# Fitting a minibinder to the β-sheet face of CyaY

The binder covers a stretch of β-sheet on CyaY, an iron-sulfur cluster assembly protein from Pseudomonadota. This surface mixes nonpolar tryptophan, leucine, methionine and alanine with polar asparagine, glutamine and threonine, and adjoins a helical proline and leucine. The starting minibinder meets it with three strands and a loop.

Target sequence: MDDDEFRRLSTAVLDAVEHQVETWFQDFDVDVEGARNGSMLTLTFVDGPVLINTQPPLHELWVAARGAGYHYRRSDGDRWRDTRTDEELSETLSRLCSELASTPLSVEIP

Starting binder: GLDGVVEIFIQAAPYEDEDDPDVKGILIQVIVITDTDDEDILEEYTDEIMDTLSGFDLSEFDTMTVNINFLDLNLVLLKSEVYYIDLVN

This is the structural model for those sequences.
């Protein structure tokens, strides 16, 4: 994966999560707010933040939440997986967001 | 120290430069959530962070890149800094 492809794919992830968070707030009355700062997306839940950003030198997406850090690479061609556990990014974010909002939430990753 | 800091996240990963694979780097990201936008105080936080990082054993690396992002309590970016450090072993 080259740098232009990484930028395109990682931006699509941030855009998709940002849009889903807006939908949760507007249409489902979930107490969450998103803030976008270029290559960083921050989610403010009642019980704590989720921070998602890109690391272009490594072609990774980094997530920080609940005192832990997670690093994702694009493997298998169309999925972002944790570099240590192989857990899919959608599973991690769905779990973190559900826990921090105290309600079931599902995050879909393009 | 870091009295105005509400929360801090530190994440790190090694990397190799695509153009020079003999150079081993470490990328460190620090995200600081703080109750102030005062530049003098943010500079003090930067100094404390860089002092703390200088105490780590990074002898296997040739370079360190430190990205520090300061966010306010609403998680809006106040300041972003990048430092490139040659590590002398």
């Amino acid at each position: 994966m080259d740098d232009d492809e990484f930028r395109r794919l990682s931006t699509a992830v941030l855009d998709a999560v940002e849009h889903q968070v807006e939908t949760w707030f507007q249409d489902f009355d979930v107490d969450v707010e998103g803030a976008r700062n270029g290559s960083m997306l921050t989610l403010t839940f009642v019980d704590g933040p989720v921070l998602i950003n890109t690391q272009p030198p490594l072609h990774e997406l980094w997530v920080a939440a609940r005192g832990a850090g997670y690093h994702y690479r694009r493997s298998d061609g169309d999925r972002w997986r944790d570099t240590r556990t192989d857990e899919e990014l959608s599973e991690t974010l769905s779990r973190l967001c559900s826990e921090l909002a105290s309600t079931p939430l599902s995050v879909e990753i393009p | 120290g870091l009295d105005g800091v509400v929360e801090i996240f530190i994440q790190a990963a090694p990397y190799e430069d695509e153009d020079d694979p003999d150079v081993k780097g470490i990328l460190i990201q620090v995200i600081v959530i703080t109750d102030t936008d005062d530049e003098d105080i943010l500079e003090e936080y930067t100094d404390e962070i860089m002092d703390t990082l200088s105490g780590f054993d990074l002898s296997e690396f040739d370079t360190m890149t430190v990205n520090i992002n300061f966010l306010d309590l609403n998680l809006v970016l106040l300041k972003s800094e990048v430092y490139y450090i040659d590590l002398v072993n």

Every structure and binding outcome here is a model's prediction, not a measurement. Each variant is made from, and compared with, the best design so far, called the template.

## Variant 1

The p.Phe9Leu + p.Leu77Gln variant underperforms the template in silico. In the binder's first strand, Phe9 lies against target Pro49, Leu51, Ala64 and Ala65, whereas the smaller leucine reaches only Leu51. Loop residue 77 keeps its packing and backbone hydrogen bond with target Asn37. Lost aromatic coverage is the likelier cost, although binder Gln11 also loses its hydrogen bond to target His71.

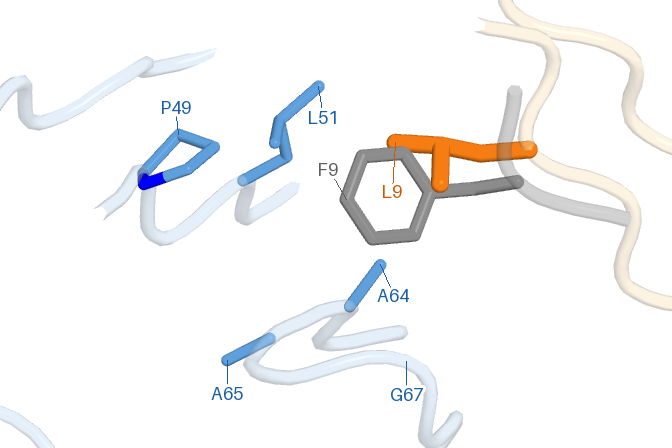
The p.Phe9Leu site with target Pro49, Leu51, Ala64 and Ala65, showing the old side chain in gray, the new in orange and target residues in blue. The close-ups each come from a single predicted structure, whose polar contacts are dashed; the description keeps to bonds found in a majority of the models.

## Variant 2

With p.Gln11Ile + p.Val76Leu, the design underperforms by a wide margin, and no reliable complex is predicted. In the template's first strand, Gln11 rests on target Trp62 and Gly69 and hydrogen-bonds to His71 and the Val63 backbone. Isoleucine's side chain cannot form those bonds, which probably matters more than replacing binder Val76, a loop residue that only grazes target Asn37.

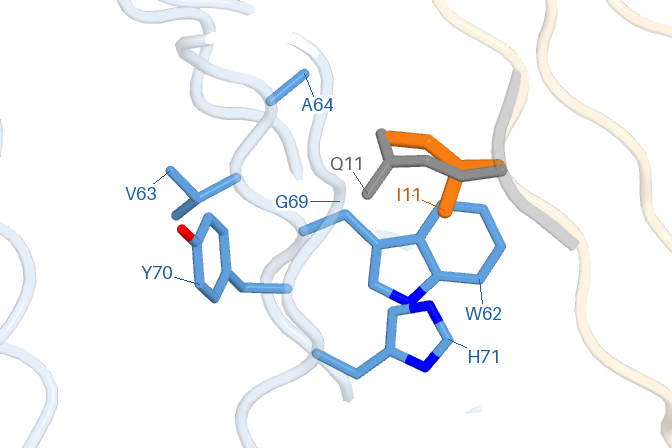
The p.Gln11Ile site beside target Trp62, Val63, Gly69 and His71.

## Variant 3

The combination p.Glu7Val + p.Tyr15Ser + p.Leu27Tyr + p.Ile31Arg greatly underperforms, leaving the binder's placement uncertain. In the template, Tyr15 and Leu27 cover target Leu58, Ile31 meets target Leu51, and Glu7 is peripheral. Shrinking Tyr15, enlarging Leu27 or bringing a charged arginine to a nonpolar contact could each be responsible.

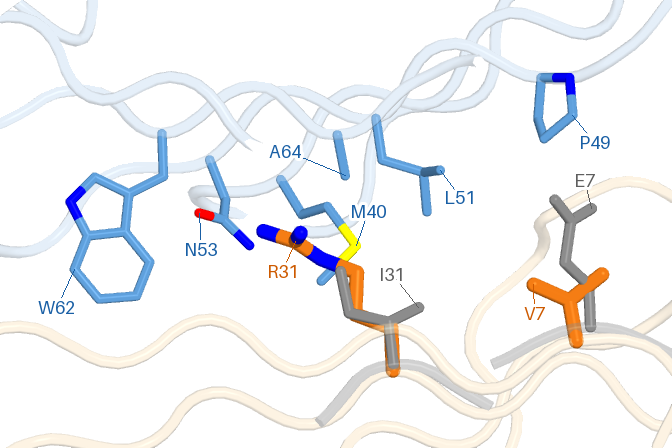
The p.Glu7Val + p.Ile31Arg sites, laid onto the template's pose, with target Pro49, Leu51 and Asn53.

## Variant 4

Introducing p.Leu71Asn + p.Asn74Thr makes the design underperform severely, with no dependable binding mode. Leu71, in the binder's third strand, normally sits against target Met40, while loop residue Asn74 hardly reaches target Thr44. A polar amide is plausibly a poor replacement for leucine beside methionine.

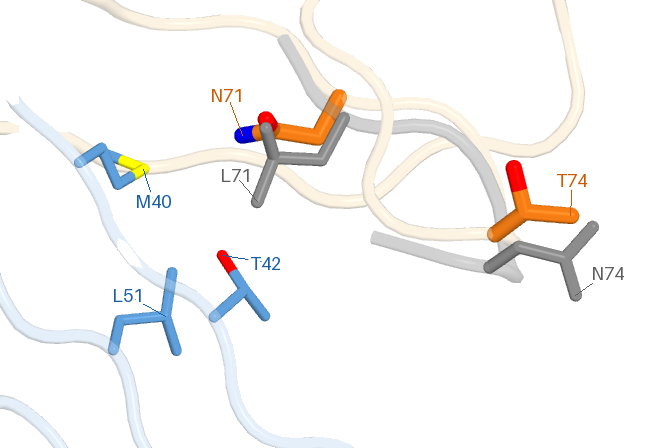
The p.Leu71Asn + p.Asn74Thr sites with target Met40, Thr42 and Leu51.

## Variant 5

The p.Tyr15Arg + p.Leu71Tyr pair also underperforms heavily in silico and yields no trustworthy complex. Arginine puts a charge where binder Tyr15 covers target Leu58, and tyrosine puts a rigid ring where binder Leu71 meets target Met40. Either could upset the nonpolar packing.

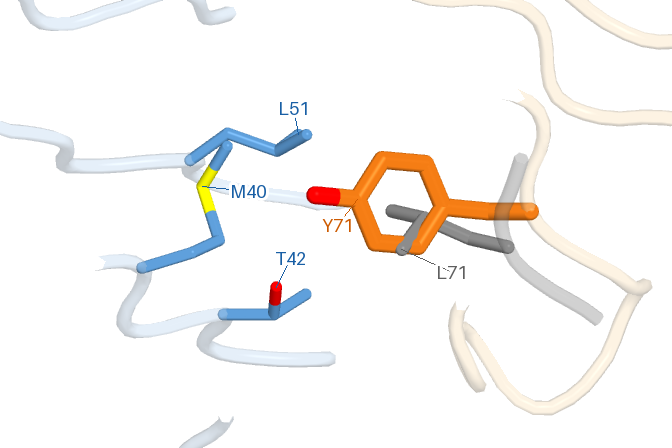
The p.Leu71Tyr site near target Met40, Thr42 and Leu51.

## Variant 6

Carrying p.Leu71Ser + p.Leu75Ile, the binder strongly underperforms and cannot be placed with confidence. Serine offers target Met40 little nonpolar surface. In the template's loop, Leu75 lies on target Thr42 and Thr44 and makes a backbone hydrogen bond to Thr42, an arrangement that β-branched isoleucine might distort. Variants 4 to 6 together suggest that Leu71 matters, though none isolates it.

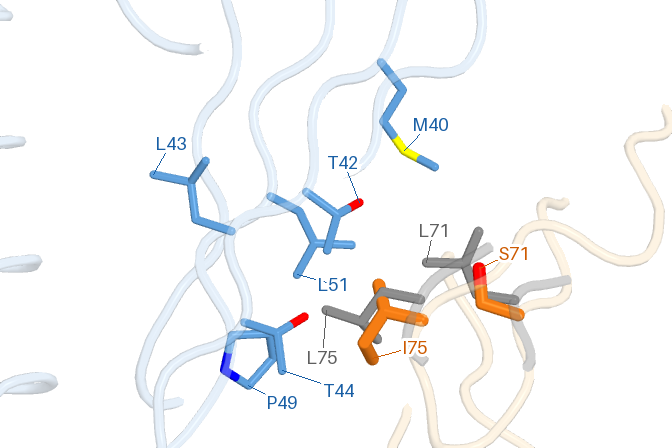
The p.Leu71Ser + p.Leu75Ile sites with target Met40, Thr42 and Thr44.

## Variant 7

The p.Gln29Ala + p.Leu75Gly variant outperforms the template in silico, and both substitutions are carried forward. In the second strand, Ala29 still touches target Trp62 but gives up the hydrogen bond to Asn53. Binder Gly75 trades leucine's contacts with target Thr42 and Thr44 for a backbone hydrogen bond to Asn37.

Elsewhere in the binder, Asn74 gains a backbone hydrogen bond to target Thr44, Ile33 reaches target Pro49, and Gln11 loses its bond to target His71. Glycine's flexibility may let the loop settle differently, but neither substitution can be credited alone.

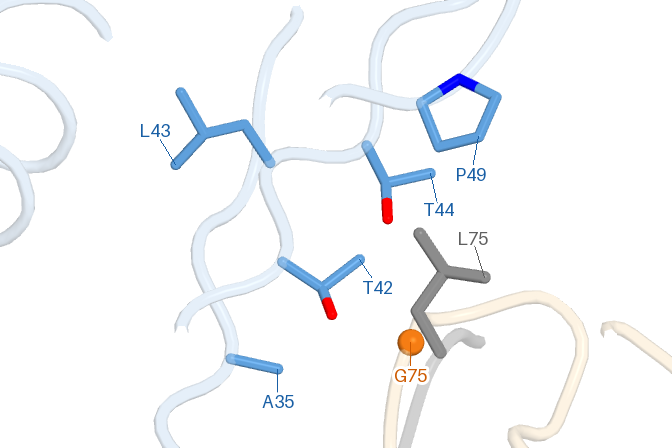
The p.Leu75Gly site near target Ala35, Thr42 and Thr44.

## Variant 8

Against the new template, p.Gln11Trp + p.Ala12Ser underperforms sharply, and no convincing complex emerges. Tryptophan is much bulkier than binder Gln11 and lacks the amide that bonds to the target's Val63 backbone. That seems a likelier cause than the change at binder Ala12, which only brushes target Trp62 and His71.

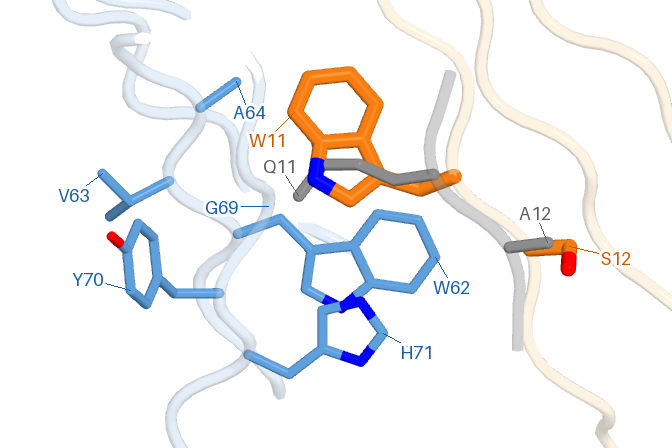
The p.Gln11Trp + p.Ala12Ser sites with target Trp62, Val63 and His71.

## Variant 9

With p.Ala12Ser + p.Glu16Arg, the design outperforms the template and replaces it. Binder Ser12 remains marginal to the interface, and loop residue 16 makes no lasting target contact with either charge. Binder Leu27 gains target Pro57 and loses Gln55, while binder Asn74 loses its bond to target Thr44. These contacts do not explain the gain, but serine's acceptance here points further to Trp11 as the problem in variant 8.

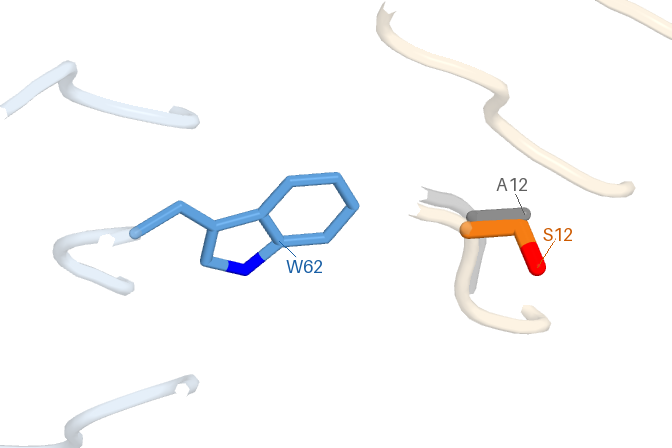
The p.Ala12Ser site beside target Trp62.

## Variant 10

The set p.Ser12Trp + p.Leu27Ile + p.Ala29Gln + p.Ile31Thr outperforms in silico and becomes the template. Along the binder's second strand, Ile27 covers target Pro57 and Leu58, where leucine touches Pro57 and Trp62. The restored Gln29 stays against target Trp62 and hydrogen-bonds to Asn53 and Gln55. Binder Thr31 preserves the contact with target Leu51, and Trp12 remains peripheral despite its size.

The added hydrogen bonds and the fit against the helix may both help. However, variant 7 improves while losing Gln29, so any benefit from glutamine may depend on its surroundings.

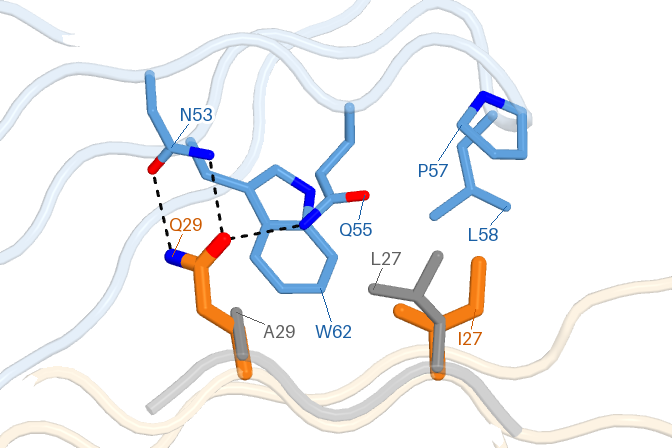
The p.Leu27Ile + p.Ala29Gln sites with target Asn53, Gln55, Pro57, Leu58 and Trp62.

## Variant 11

The p.Asp3Pro + p.Ala13Gly variant underperforms by a large margin. In the first strand, Ala13 sets its methyl group against target Trp62, and glycine all but loses that contact. Binder Asn69 also comes away from target Met40. Loop residue 3 has no steady target contact before or after, so any cost of proline is presumably indirect.

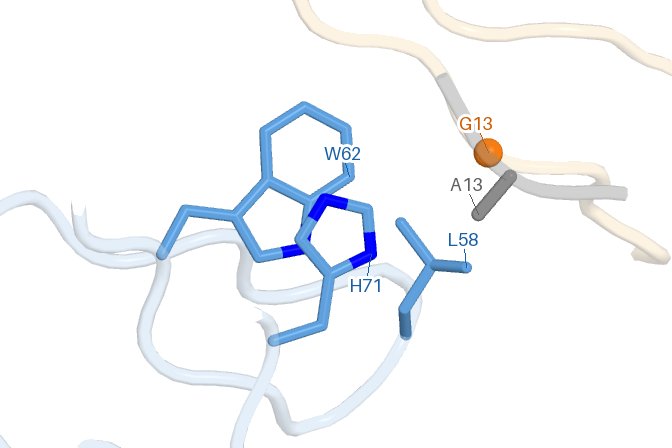
The p.Ala13Gly site near target Leu58, Trp62 and His71.

## Variant 12

Combining p.Phe9Tyr + p.Tyr15Leu + p.Arg16Glu + p.Ile27Asn gives a design that greatly underperforms. Binder Tyr9 keeps the ring's contacts except target Gly67, Leu15 still covers target Pro57 and Leu58, and Glu16 stays off the interface. The clearest change is at binder position 27, where polar asparagine only skims the helical patch that isoleucine covers. That loss probably contributes, though its share is unknown.

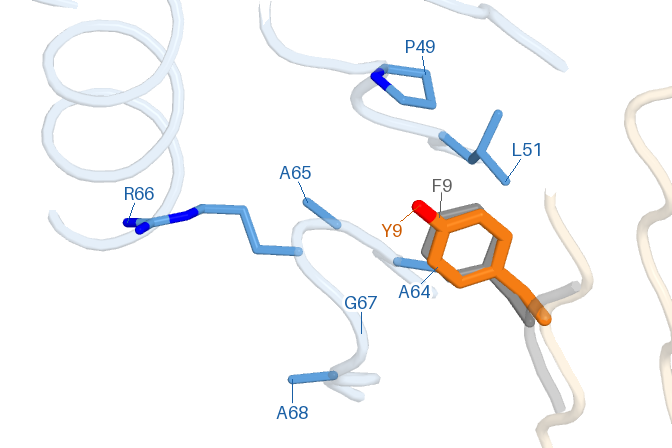
The p.Phe9Tyr site with target Pro49, Leu51, Ala64, Ala65 and Gly67.

## Variant 13

In silico, p.Gln29Asn + p.Ile33Lys + p.Asn67Asp + p.Asn69Asp underperforms severely, with no well-defined complex. Shortening binder Gln29 may put target Asn53 and Gln55 out of reach. The other substitutions introduce charges near target Pro49, Gln55 and Met40, respectively. None of these offers a countercharge, so burial there could be costly.

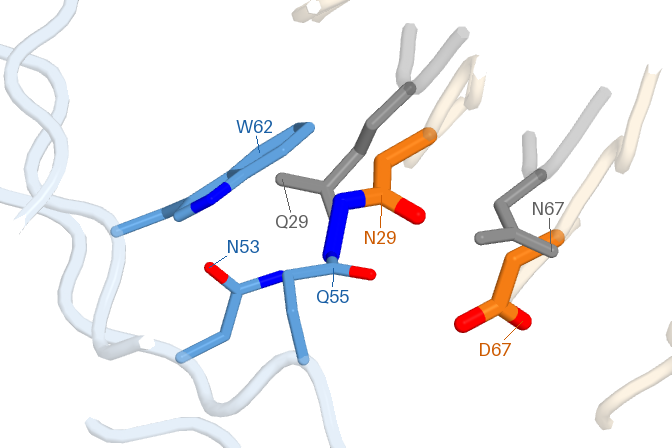
The p.Gln29Asn + p.Asn67Asp sites beside target Asn53, Gln55 and Trp62.

## Variant 14

The p.Ala13Gly + p.Leu77Glu pair underperforms the template. Binder Glu77 retains the packing and backbone bond with target Asn37, while Gly13 again scarcely reaches target Trp62. Binder Phe9 loses target Ala65 and Gln29 its bond to target Asn53, although binder Thr31 and Leu71 gain target Met40 and Thr42, respectively. A second setback involving Gly13 suggests that alanine's methyl group is useful.

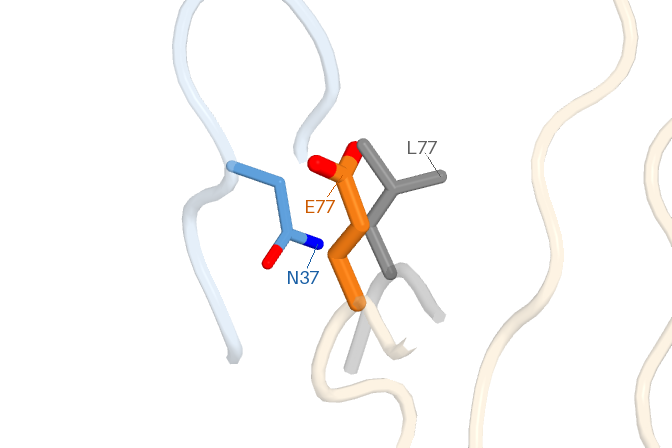
The p.Leu77Glu site next to target Asn37.

## Variant 15

With p.Gln11Leu + p.Ile27Leu, the binder underperforms in silico. Leu11 fits against target Trp62, Gly69 and His71 but cannot make glutamine's hydrogen bond to the Val63 backbone. Binder Leu27 keeps target Pro57 and Leu58, while Asn69 loses target Met40. The missing bond is a plausible cause, since covering a backbone polar group without pairing it is generally unfavorable.

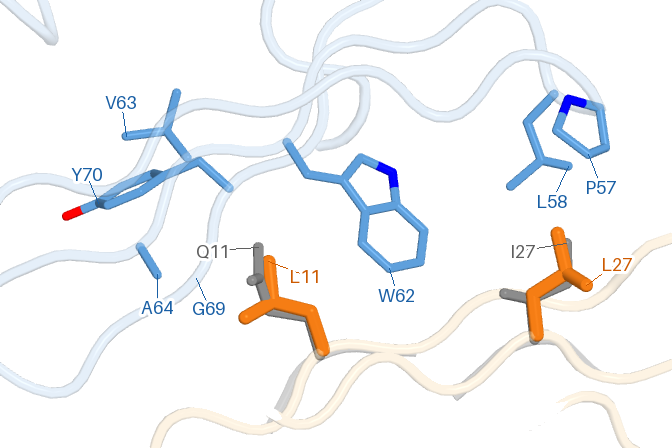
The p.Gln11Leu + p.Ile27Leu sites with target Pro57, Leu58, Trp62 and Val63.

## Variant 16

The p.Ala13Leu + p.Asn69Met variant underperforms heavily, and its position on the target is unresolved. Leucine may be too large for the space that binder Ala13 occupies against target Trp62. Methionine also lengthens the third-strand side chain facing target Met40, so the cause remains ambiguous.

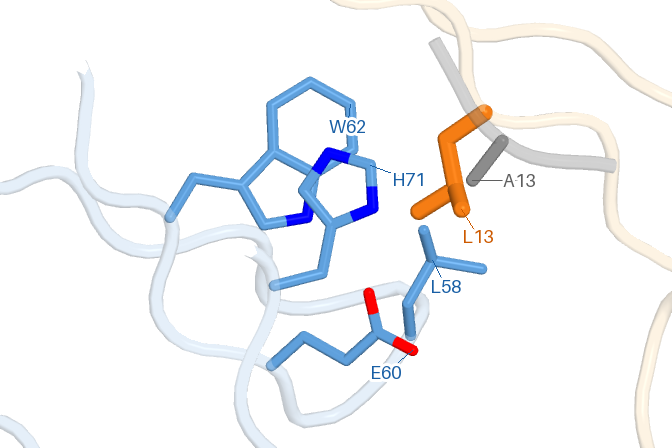
The p.Ala13Leu site among target Leu58, Glu60, Trp62 and His71.

## Variant 17

Substituting p.Gln11Val + p.Ala13Ile makes the design underperform greatly, again without a reliable complex. Both new residues generally suit strands, but valine cannot reproduce the bond to the target's Val63 backbone, and isoleucine may crowd target Trp62. Strand preference apparently does not make up for local fit.

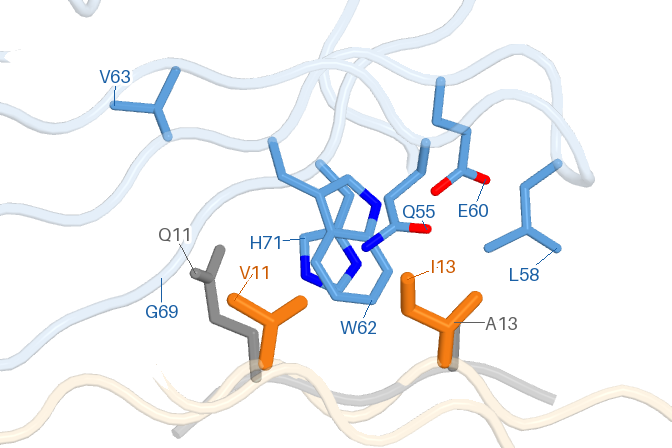
The p.Gln11Val + p.Ala13Ile sites, laid onto the template's pose, with target Leu58, Trp62, Val63 and His71.

## Variant 18

The combination p.Glu7Gln + p.Phe9Asp + p.Gln11Lys + p.Asn69Tyr underperforms by a wide margin and gives no credible binding mode. Aspartate replaces the ring covering the target's Pro49 and Leu51 patch with a small charged group, and lysine removes the amide that bonds to target Val63. Tyrosine adds bulk beside target Met40, while binder position 7 is peripheral. Several of these changes could contribute.

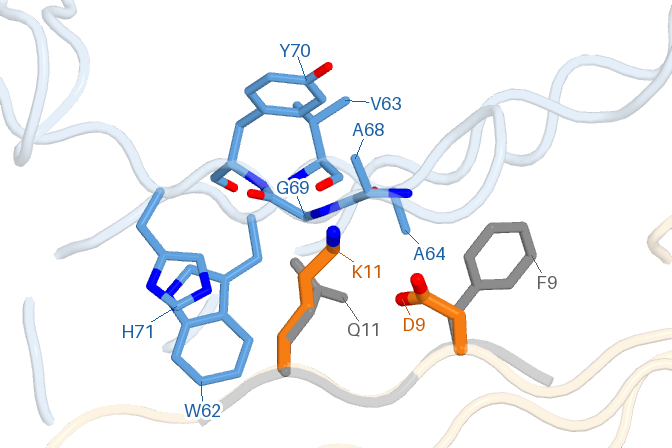
The p.Phe9Asp + p.Gln11Lys sites, laid onto the template's pose, with target Trp62, Val63, Ala64 and Gly69.

## The resulting design and what CyaY favors

The best design is variant 10, which far outperforms the starting binder in silico. Its net change is p.Ala12Trp + p.Glu16Arg + p.Leu27Ile + p.Ile31Thr + p.Leu75Gly, with position 29 back at glutamine.

Final binder: GLDGVVEIFIQWAPYRDEDDPDVKGIIIQVTVITDTDDEDILEEYTDEIMDTLSGFDLSEFDTMTVNINFLDLNGVLLKSEVYYIDLVN

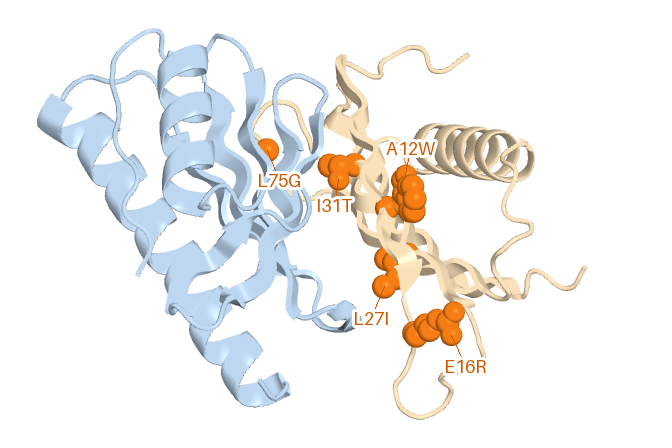
The whole final complex, with the target in pale blue, the binder in pale orange and side chains that differ from the start as orange spheres.

Every variant combines substitutions, so preferences at single positions are inferences. On the binder's first strand, the predictions favor Phe9 over the nonpolar patch around target Leu51 and Ala64, Gln11 bonded to the target's Val63 backbone, and a small Ala13 against target Trp62. Binder Tyr15 and Ile27 supply nonpolar cover for target Pro57 and Leu58.

In the best model, binder Gln29 pairs with target Asn53 and Gln55, and uncharged Thr31 and Ile33 meet target Leu51 and Pro49. Binder Asn69 and Leu71 rest on target Met40. The binder's loop bonds to target Asn37 through the backbone of Gly75 and Leu77.

The predictions disfavor designs that replace Gln11 or Leu71, shrink or enlarge Ala13, remove the ring at position 9, make position 27 polar, or put charges against the target's nonpolar patches.